User: The target is a thiamine-binding protein domain-containing protein from Bacteroidota: MDKTVNIALQILPSSHSVHPYALVDKAIEVIAASGLRYKVTPFETVMEGSYDKIMEVIKQAQEACYEAGAESLMTYVKIQTSRENVSIEDKMEKYE
The starting binder is a nanobody: QVQLVESGGGMVQPGGSLRLSCAASGFTFSDYAMSWVRRAPGKGPEWVSSILSDGSYTLYADSVKGRFTISRDNAKNTLYLQMNSLKPEDTALYYCAKVVLPKYIFENDWGQGTQVTVSS

Predicted complex (target, then binder):
């Protein structure tokens, strides 16, 4: 899928040894390092890019959380697709 | 002032190996994730690989997975890219970049790049 989509990600990690905030921060660092456009909001991060690239980055964020000490993850994904490209900036301009 | 100096490029035959280095100064290197980005002739920038600030996790483009290895030495403020099994399509100018938050600012601090040429 070559069209630009928006996908919101929320990861709720569990660990006996690592605080959940540190694990969420690891996930955000992966997204920042991925080259995707993104915006962090309370409780979720919105990514903009191709569907396949974003889904791969979500998988990488989950893996990074496990590498950092997560024991389990609850992962919530909201997906916006369209026949036209979807942009975070266009949506924010609409509501500003 | 942020400075990134890439080195280690050159000409190599297909199947060969090169190791790129990026010397960083002017910022706290260990606070930032780092990336390698390349520009092939006549093409726009292509993300290659990234490594988190503490080195704990690495990311790769599908086109280079299994062939390239990103690493960093935070004590030496240096980023590396080990490139194995090189292909002609890897021919490009390679840049390292500091990962910054994407807040409507599209400027990245780039070095001059180091040329990698893979040809028979």
């Amino acid at each position: 899928m070559d069209k630009t989509v928006n996908i919101a990600l929320q990861i709720l990690p569990s660990s006996h040894s690592v605080h959940p905030y540190a694990l969420v921060d690891k996930a955000i660092e992966v997204i920042a390092a991925s080259g995707l456009r993104y915006k962090v909001t309370p409780f979720e991060t919105v990514m903009e890019g191709s569907y396949d690239k974003i889904m791969e980055v979500i998988k990488q964020a989950q893996e990074a959380c496990y590498e950092a000490g997560a024991e389990s993850l609850m992962t919530y994904v909201k997906i916006q697709t369209s026949r036209e490209n979807v942009s975070i900036e266009d949506k924010m301009e609409k509501y500003e | 002032q942020v400075q990134l100096v890439e080195s280690g490029g050159g000409m190599v035959q297909p199947g060969g190996s090169l190791r790129l280095s990026c010397a960083a100064s002017g910022f706290t290197f260990s606070d930032y994730a780092m990336s390698w980005v390349r520009r092939a002739p006549g093409k726009g920038p292509e993300w290659v690989s990234s490594i988190l600030s503490d080195g704990s996790y690495t990311l790769y483009a599908d086109s280079v997975k299994g062939r390239f290895t990103i690493s960093r030495d935070n004590a030496k403020n240096t980023l590396y890219l080990q490139m194995n099994s090189l292909k002609p399509e890897d021919t490009a100018l390679y840049y390292c970049a500091k990962v910054v938050l994407p807040k409507y600012i599209f400027e990245n601090d780039w070095g001059q790049g180091t040329q990698v040429t893979v040809s028979s």
Where do they meet?

Expert: Every structure and binding effect here is computed, not measured. Numbering runs sequentially along each chain, without an antibody scheme.

The site spans two target helices and a neighbouring strand. In the binder's CDR2, L52 lies against target K26, E29 and V30, while Y57 and L59 reach target Q60 on the other helix. CDR3 meets target A32, A33, R37 and Y38.

User: Binder Y57 rests on target Q60, E63, A64 and E67, hydrogen bonding to E63 and the Q60 backbone. What does Y57L do to the interaction?

Expert: Nothing notable; it is predicted to hold. Leucine touches target V30 instead, and binder L59 gains target A33, which may compensate. The starting design remains the running best.

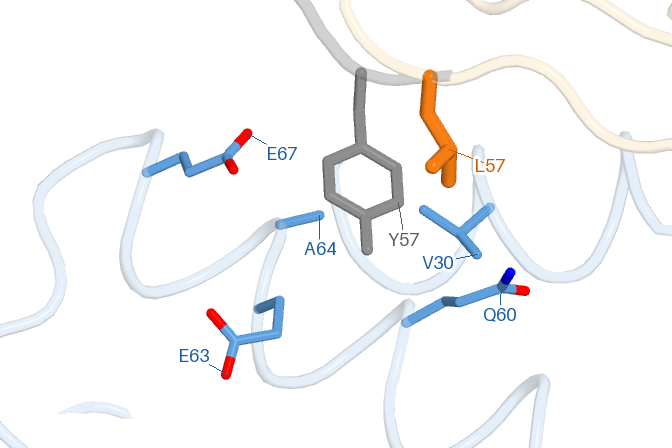
Y57L near target V30, Q60 and E63, with the old side chain gray, the new one orange and target residues blue. Only one of the repeated predictions is pictured each time, with dashes for its possible hydrogen bonds; the text goes by what most predictions agree on, which may be fewer bonds.

User: Binder L59 sits against target S34 and Q60. Is L59S likely to hurt?

Expert: Yes, predicted binding is far weaker. No reliable pose emerges; serine is probably too small and polar to bridge the two helices.

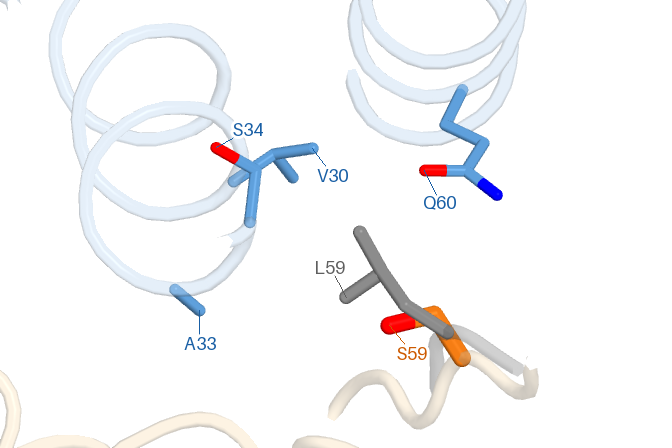
L59S beside target S34 and Q60.

User: Binder L52 covers target K26, E29 and V30, and binder S53 hydrogen bonds to that E29. What consequence does L52E+S53H have?

Expert: Modelled binding becomes much weaker, with no dependable pose. Glutamate may be repelled by target E29, or histidine may disrupt the hydrogen bonding; their effects cannot be separated.

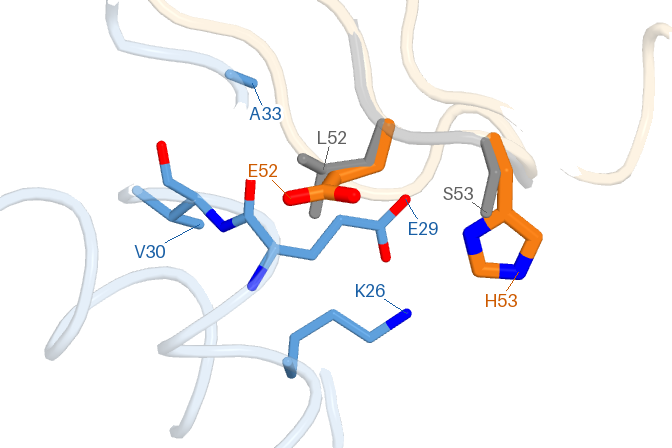
L52E+S53H near target K26, E29 and V30.

User: In CDR3, Y104 only grazes target K39. Say what Y104P does.

Expert: It is predicted to tighten the interaction greatly and becomes the running best. Proline just brushes target R37 and Y38, but binder A33 gains target E29, binder L101 gains target A32, and binder P102 trades packing against target Y38 for a backbone hydrogen bond. Proline plausibly restrains the loop in a better-fitting shape.

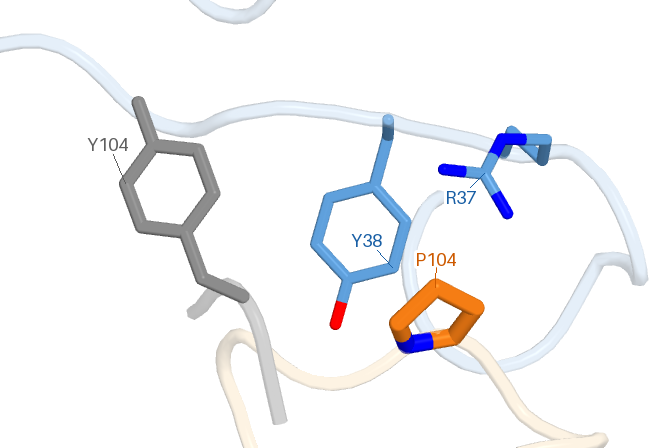
Y104P beside target R37 and Y38.

User: The backbone of binder K103 now hydrogen bonds to target Y38. Would K103W hurt?

Expert: Yes, it likely weakens binding. That bond disappears, tryptophan only skims target R37, and binder A33 and framework W47 lose contacts. The bulky ring may shift how the binder sits.

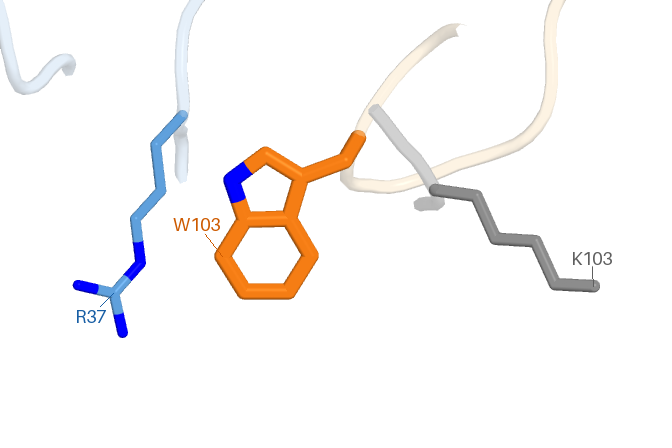
K103W beside target R37.

User: The binder's A33, in CDR1, touches target E29. What follows from A33T?

Expert: Computed binding becomes far weaker. Threonine adds a hydrogen bond to target E29 and touches target A33, but binder V99 and I105 lose that alanine. The larger side chain may displace CDR3.

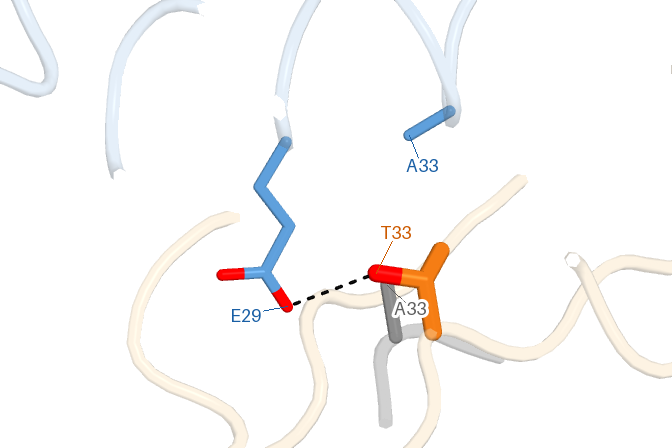
Binder A33T near target E29 and A33.

User: Binder Y57 currently contacts target Q60, E63 and A64, with a hydrogen bond to E63. What does Y57F do?

Expert: The interaction should hold, leaving the running best unchanged. The ring keeps those neighbours and adds target E67, so the hydroxyl appears dispensable.

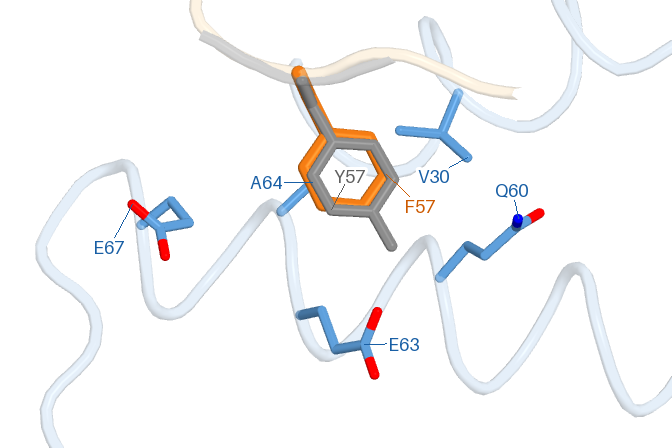
Y57F among target Q60, E63, A64 and E67.

User: In CDR2, D54 forms a salt bridge with target K26. Is D54S likely to hurt?

Expert: Yes, the predicted loss is large. Serine finds no lasting contact, binder L52 loses target K26, binder I105 loses target A33, and binder E107 loses its salt bridge to target R37. Despite some new packing elsewhere, the D54 charge pair seems to be a needed anchor.

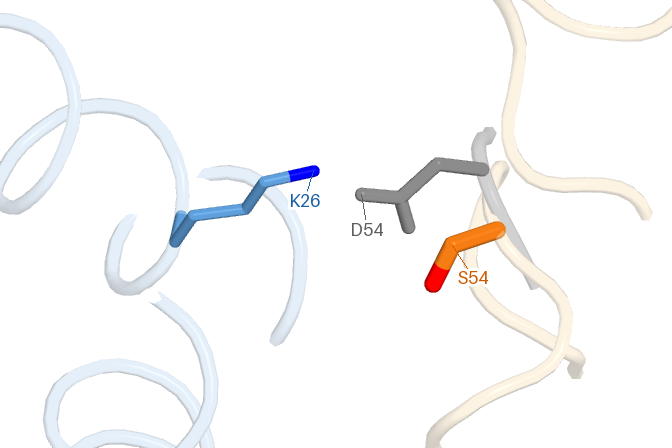
D54S beside target K26.

User: In CDR3, L101 lies against target I28 and A32. How does L101I affect binding?

Expert: Predicted binding becomes stronger, so L101I joins Y104P in the running best. Isoleucine keeps the same partners, while binder I105 loses target A33. These contacts don't explain the gain.

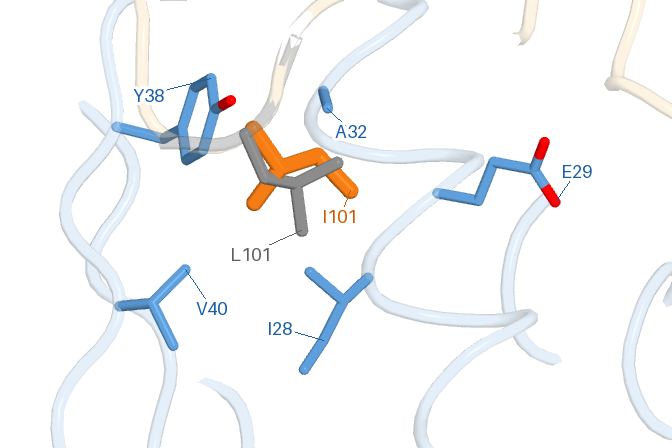
L101I near target I28 and A32.

User: Binder L52 still covers target K26, E29 and V30. Say what L52Y does.

Expert: It sharply loosens the modelled interaction, leaving no trustworthy pose. An aromatic ring is probably too large for this spot on the helix.

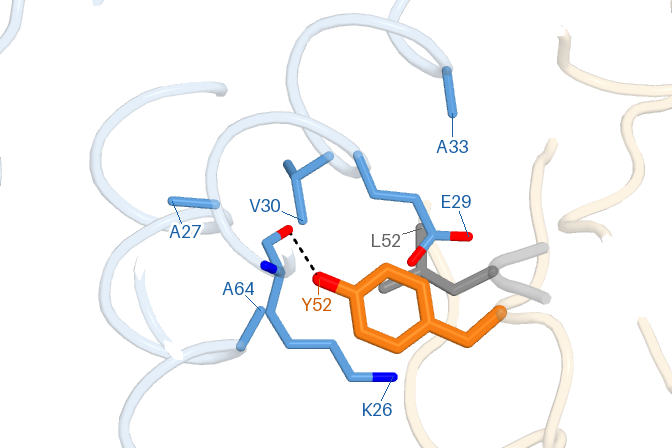
L52Y among target K26, E29 and V30.

User: Would L52F+Y57I hurt? It replaces that leucine and the tyrosine lying on target Q60, E63, A64 and E67.

Expert: Yes, binding is expected to be much weaker, and the pose is uncertain. L52Y makes the ring at 52 a suspect, but Y57I may contribute.

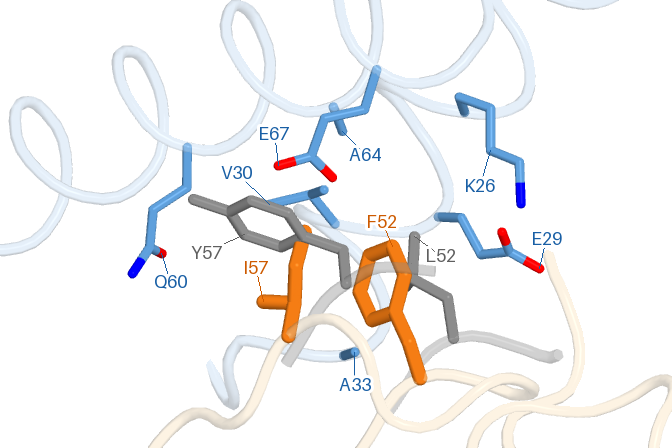
L52F+Y57I near target K26, E29, V30 and Q60.

User: Neither D31 in CDR1 nor N108 in CDR3 consistently touches the target. What consequence does D31S+N108G have?

Expert: Predicted binding becomes stronger, and both enter the running best. Neither new residue makes steady contact, but binder P104 settles against target R37 and binder I105 regains target A33. That suggests an indirect effect on CDR3, from either substitution or both.

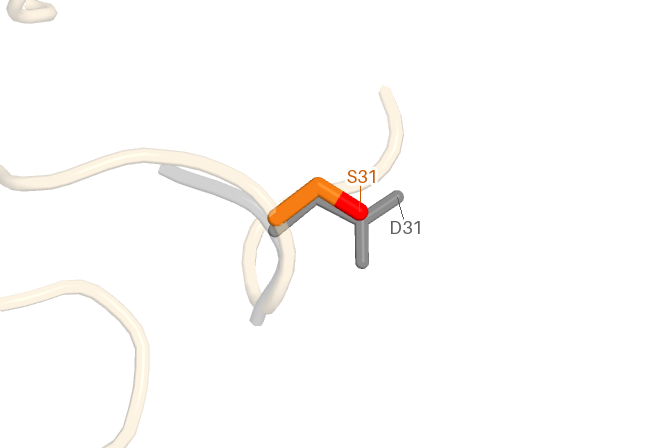
D31S, with no target residue near enough to draw.

User: Binder V100 and P102 both lightly touch target Y38. What does V100D+P102G do?

Expert: Little; the computed interaction holds and the running best stays. Both new residues form backbone hydrogen bonds to target Y38, but binder I101 loses target A32 and binder P104 loses target R37. The changes may cancel.

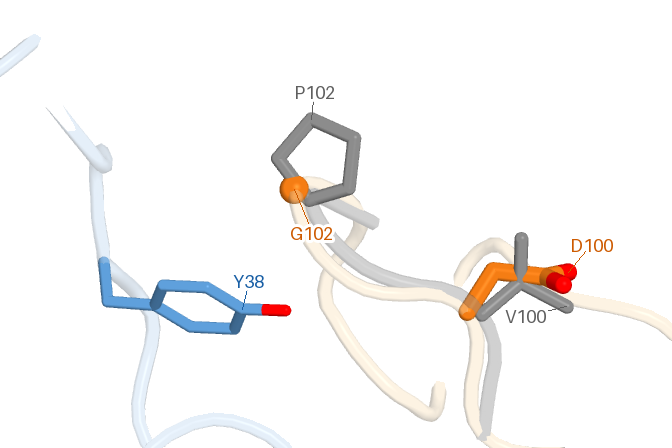
V100D+P102G beside target Y38.

User: Binder Y57 still lies along target Q60, E63, A64 and E67. Is Y57K likely to hurt?

Expert: No, predicted binding stays about the same, so tyrosine remains. Lysine keeps target Q60 and A64 and forms a salt bridge with E63. That may be offset by binder L52 losing target K26 and binder L59 losing target S34.

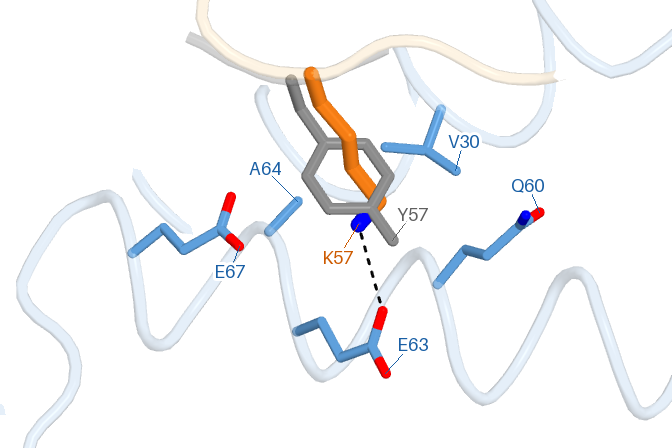
Y57K near target Q60, E63 and A64.

User: Binder S56 skims target K26 and E67, while binder L52 covers target K26, E29 and V30. What follows from L52R+S56Y?

Expert: Modelled binding becomes far weaker, without a convincing pose. Arginine may be too long, and its charge unwelcome near target K26, though the added tyrosine could also crowd the site.

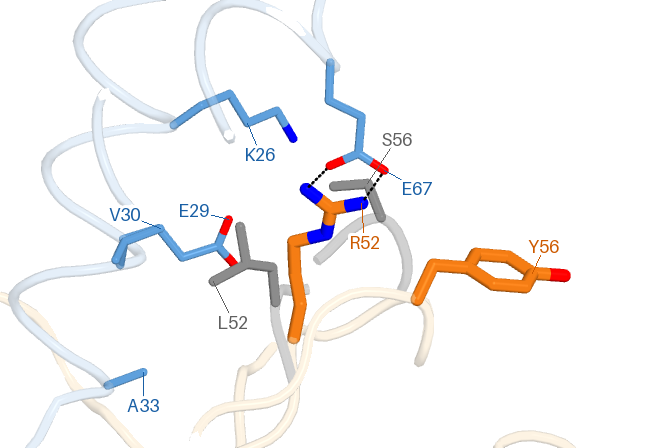
L52R+S56Y near target K26, E29, V30 and E67.

User: On this running best, binder Y57 still hydrogen bonds to target E63 and also touches E67. What does Y57F do here?

Expert: Again the interaction is predicted to hold, and tyrosine stays. Phenylalanine gives up both contacts but rests on target Q60, E63 and A64, which apparently suffices.

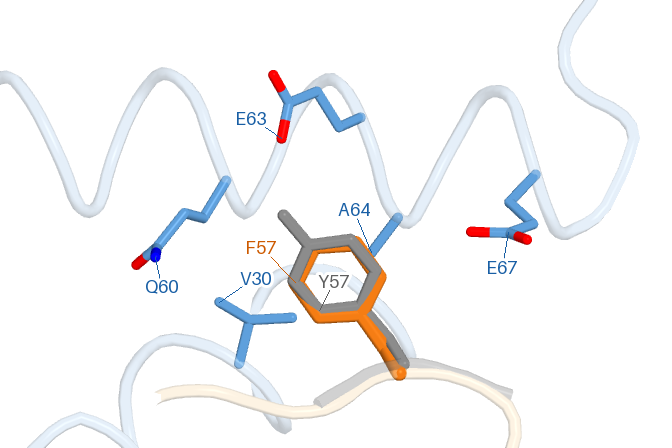
Y57F beside target Q60, E63, A64 and E67.

User: Would L52I+Y57F hurt? It changes that tyrosine together with the leucine on target K26, E29 and V30.

Expert: Yes, predicted binding is weaker. Isoleucine loses target V30, which binder F57 picks up, and binder P104 loses target R37. Since Y57F alone is neutral, L52I is the likely cause, perhaps because branching nearer the backbone fits poorly.

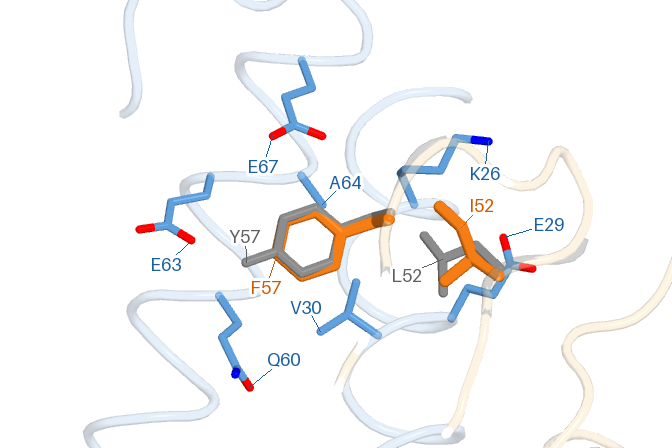
L52I+Y57F near target K26, E29, V30 and E63.

User: Which design is best overall?

Expert: The one carrying D31S+L101I+Y104P+N108G, predicted to bind far better than the start, with a confidently modelled interface: QVQLVESGGGMVQPGGSLRLSCAASGFTFSSYAMSWVRRAPGKGPEWVSSILSDGSYTLYADSVKGRFTISRDNAKNTLYLQMNSLKPEDTALYYCAKVVIPKPIFEGDWGQGTQVTVSS

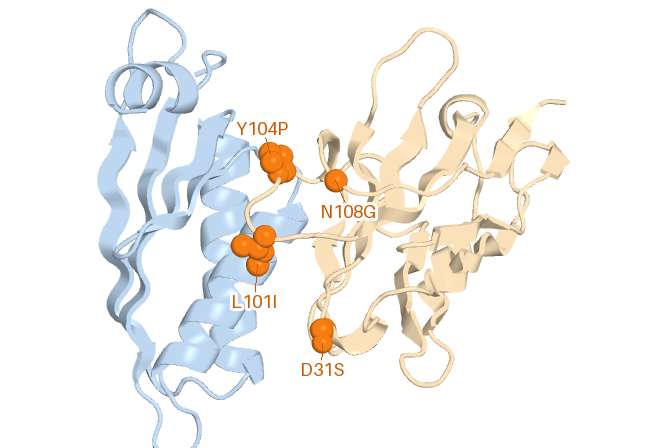
The final complex, with the target pale blue, the binder pale orange and side chains that differ from the start as orange spheres.

User: What does this target want from a binder?

Expert: The predictions favor a CDR2 with leucine at 52 against target K26, E29 and V30, aspartate at 54 paired with target K26, and leucine at 59 spanning target S34 and Q60. Binder S53 hydrogen bonds to target E29, and binder W47 and S50 to the backbone of target A33, though none is varied alone. Binder position 57 is permissive, accepting tyrosine, phenylalanine, leucine or lysine.

In CDR3, they favor isoleucine at 101 against target I28 and A32, and proline at 104 beside target R37, with binder K103 bonding through its backbone to target Y38 and binder E107 pairing with target R37. Binder S31 and G108 are favored as a pair.

They argue against threonine at binder position 33, tryptophan at 103, and serine at 54 or 59. Every variant replacing binder L52 fares worse, whether the replacement is aromatic, charged or just differently branched, although only tyrosine is tried alone.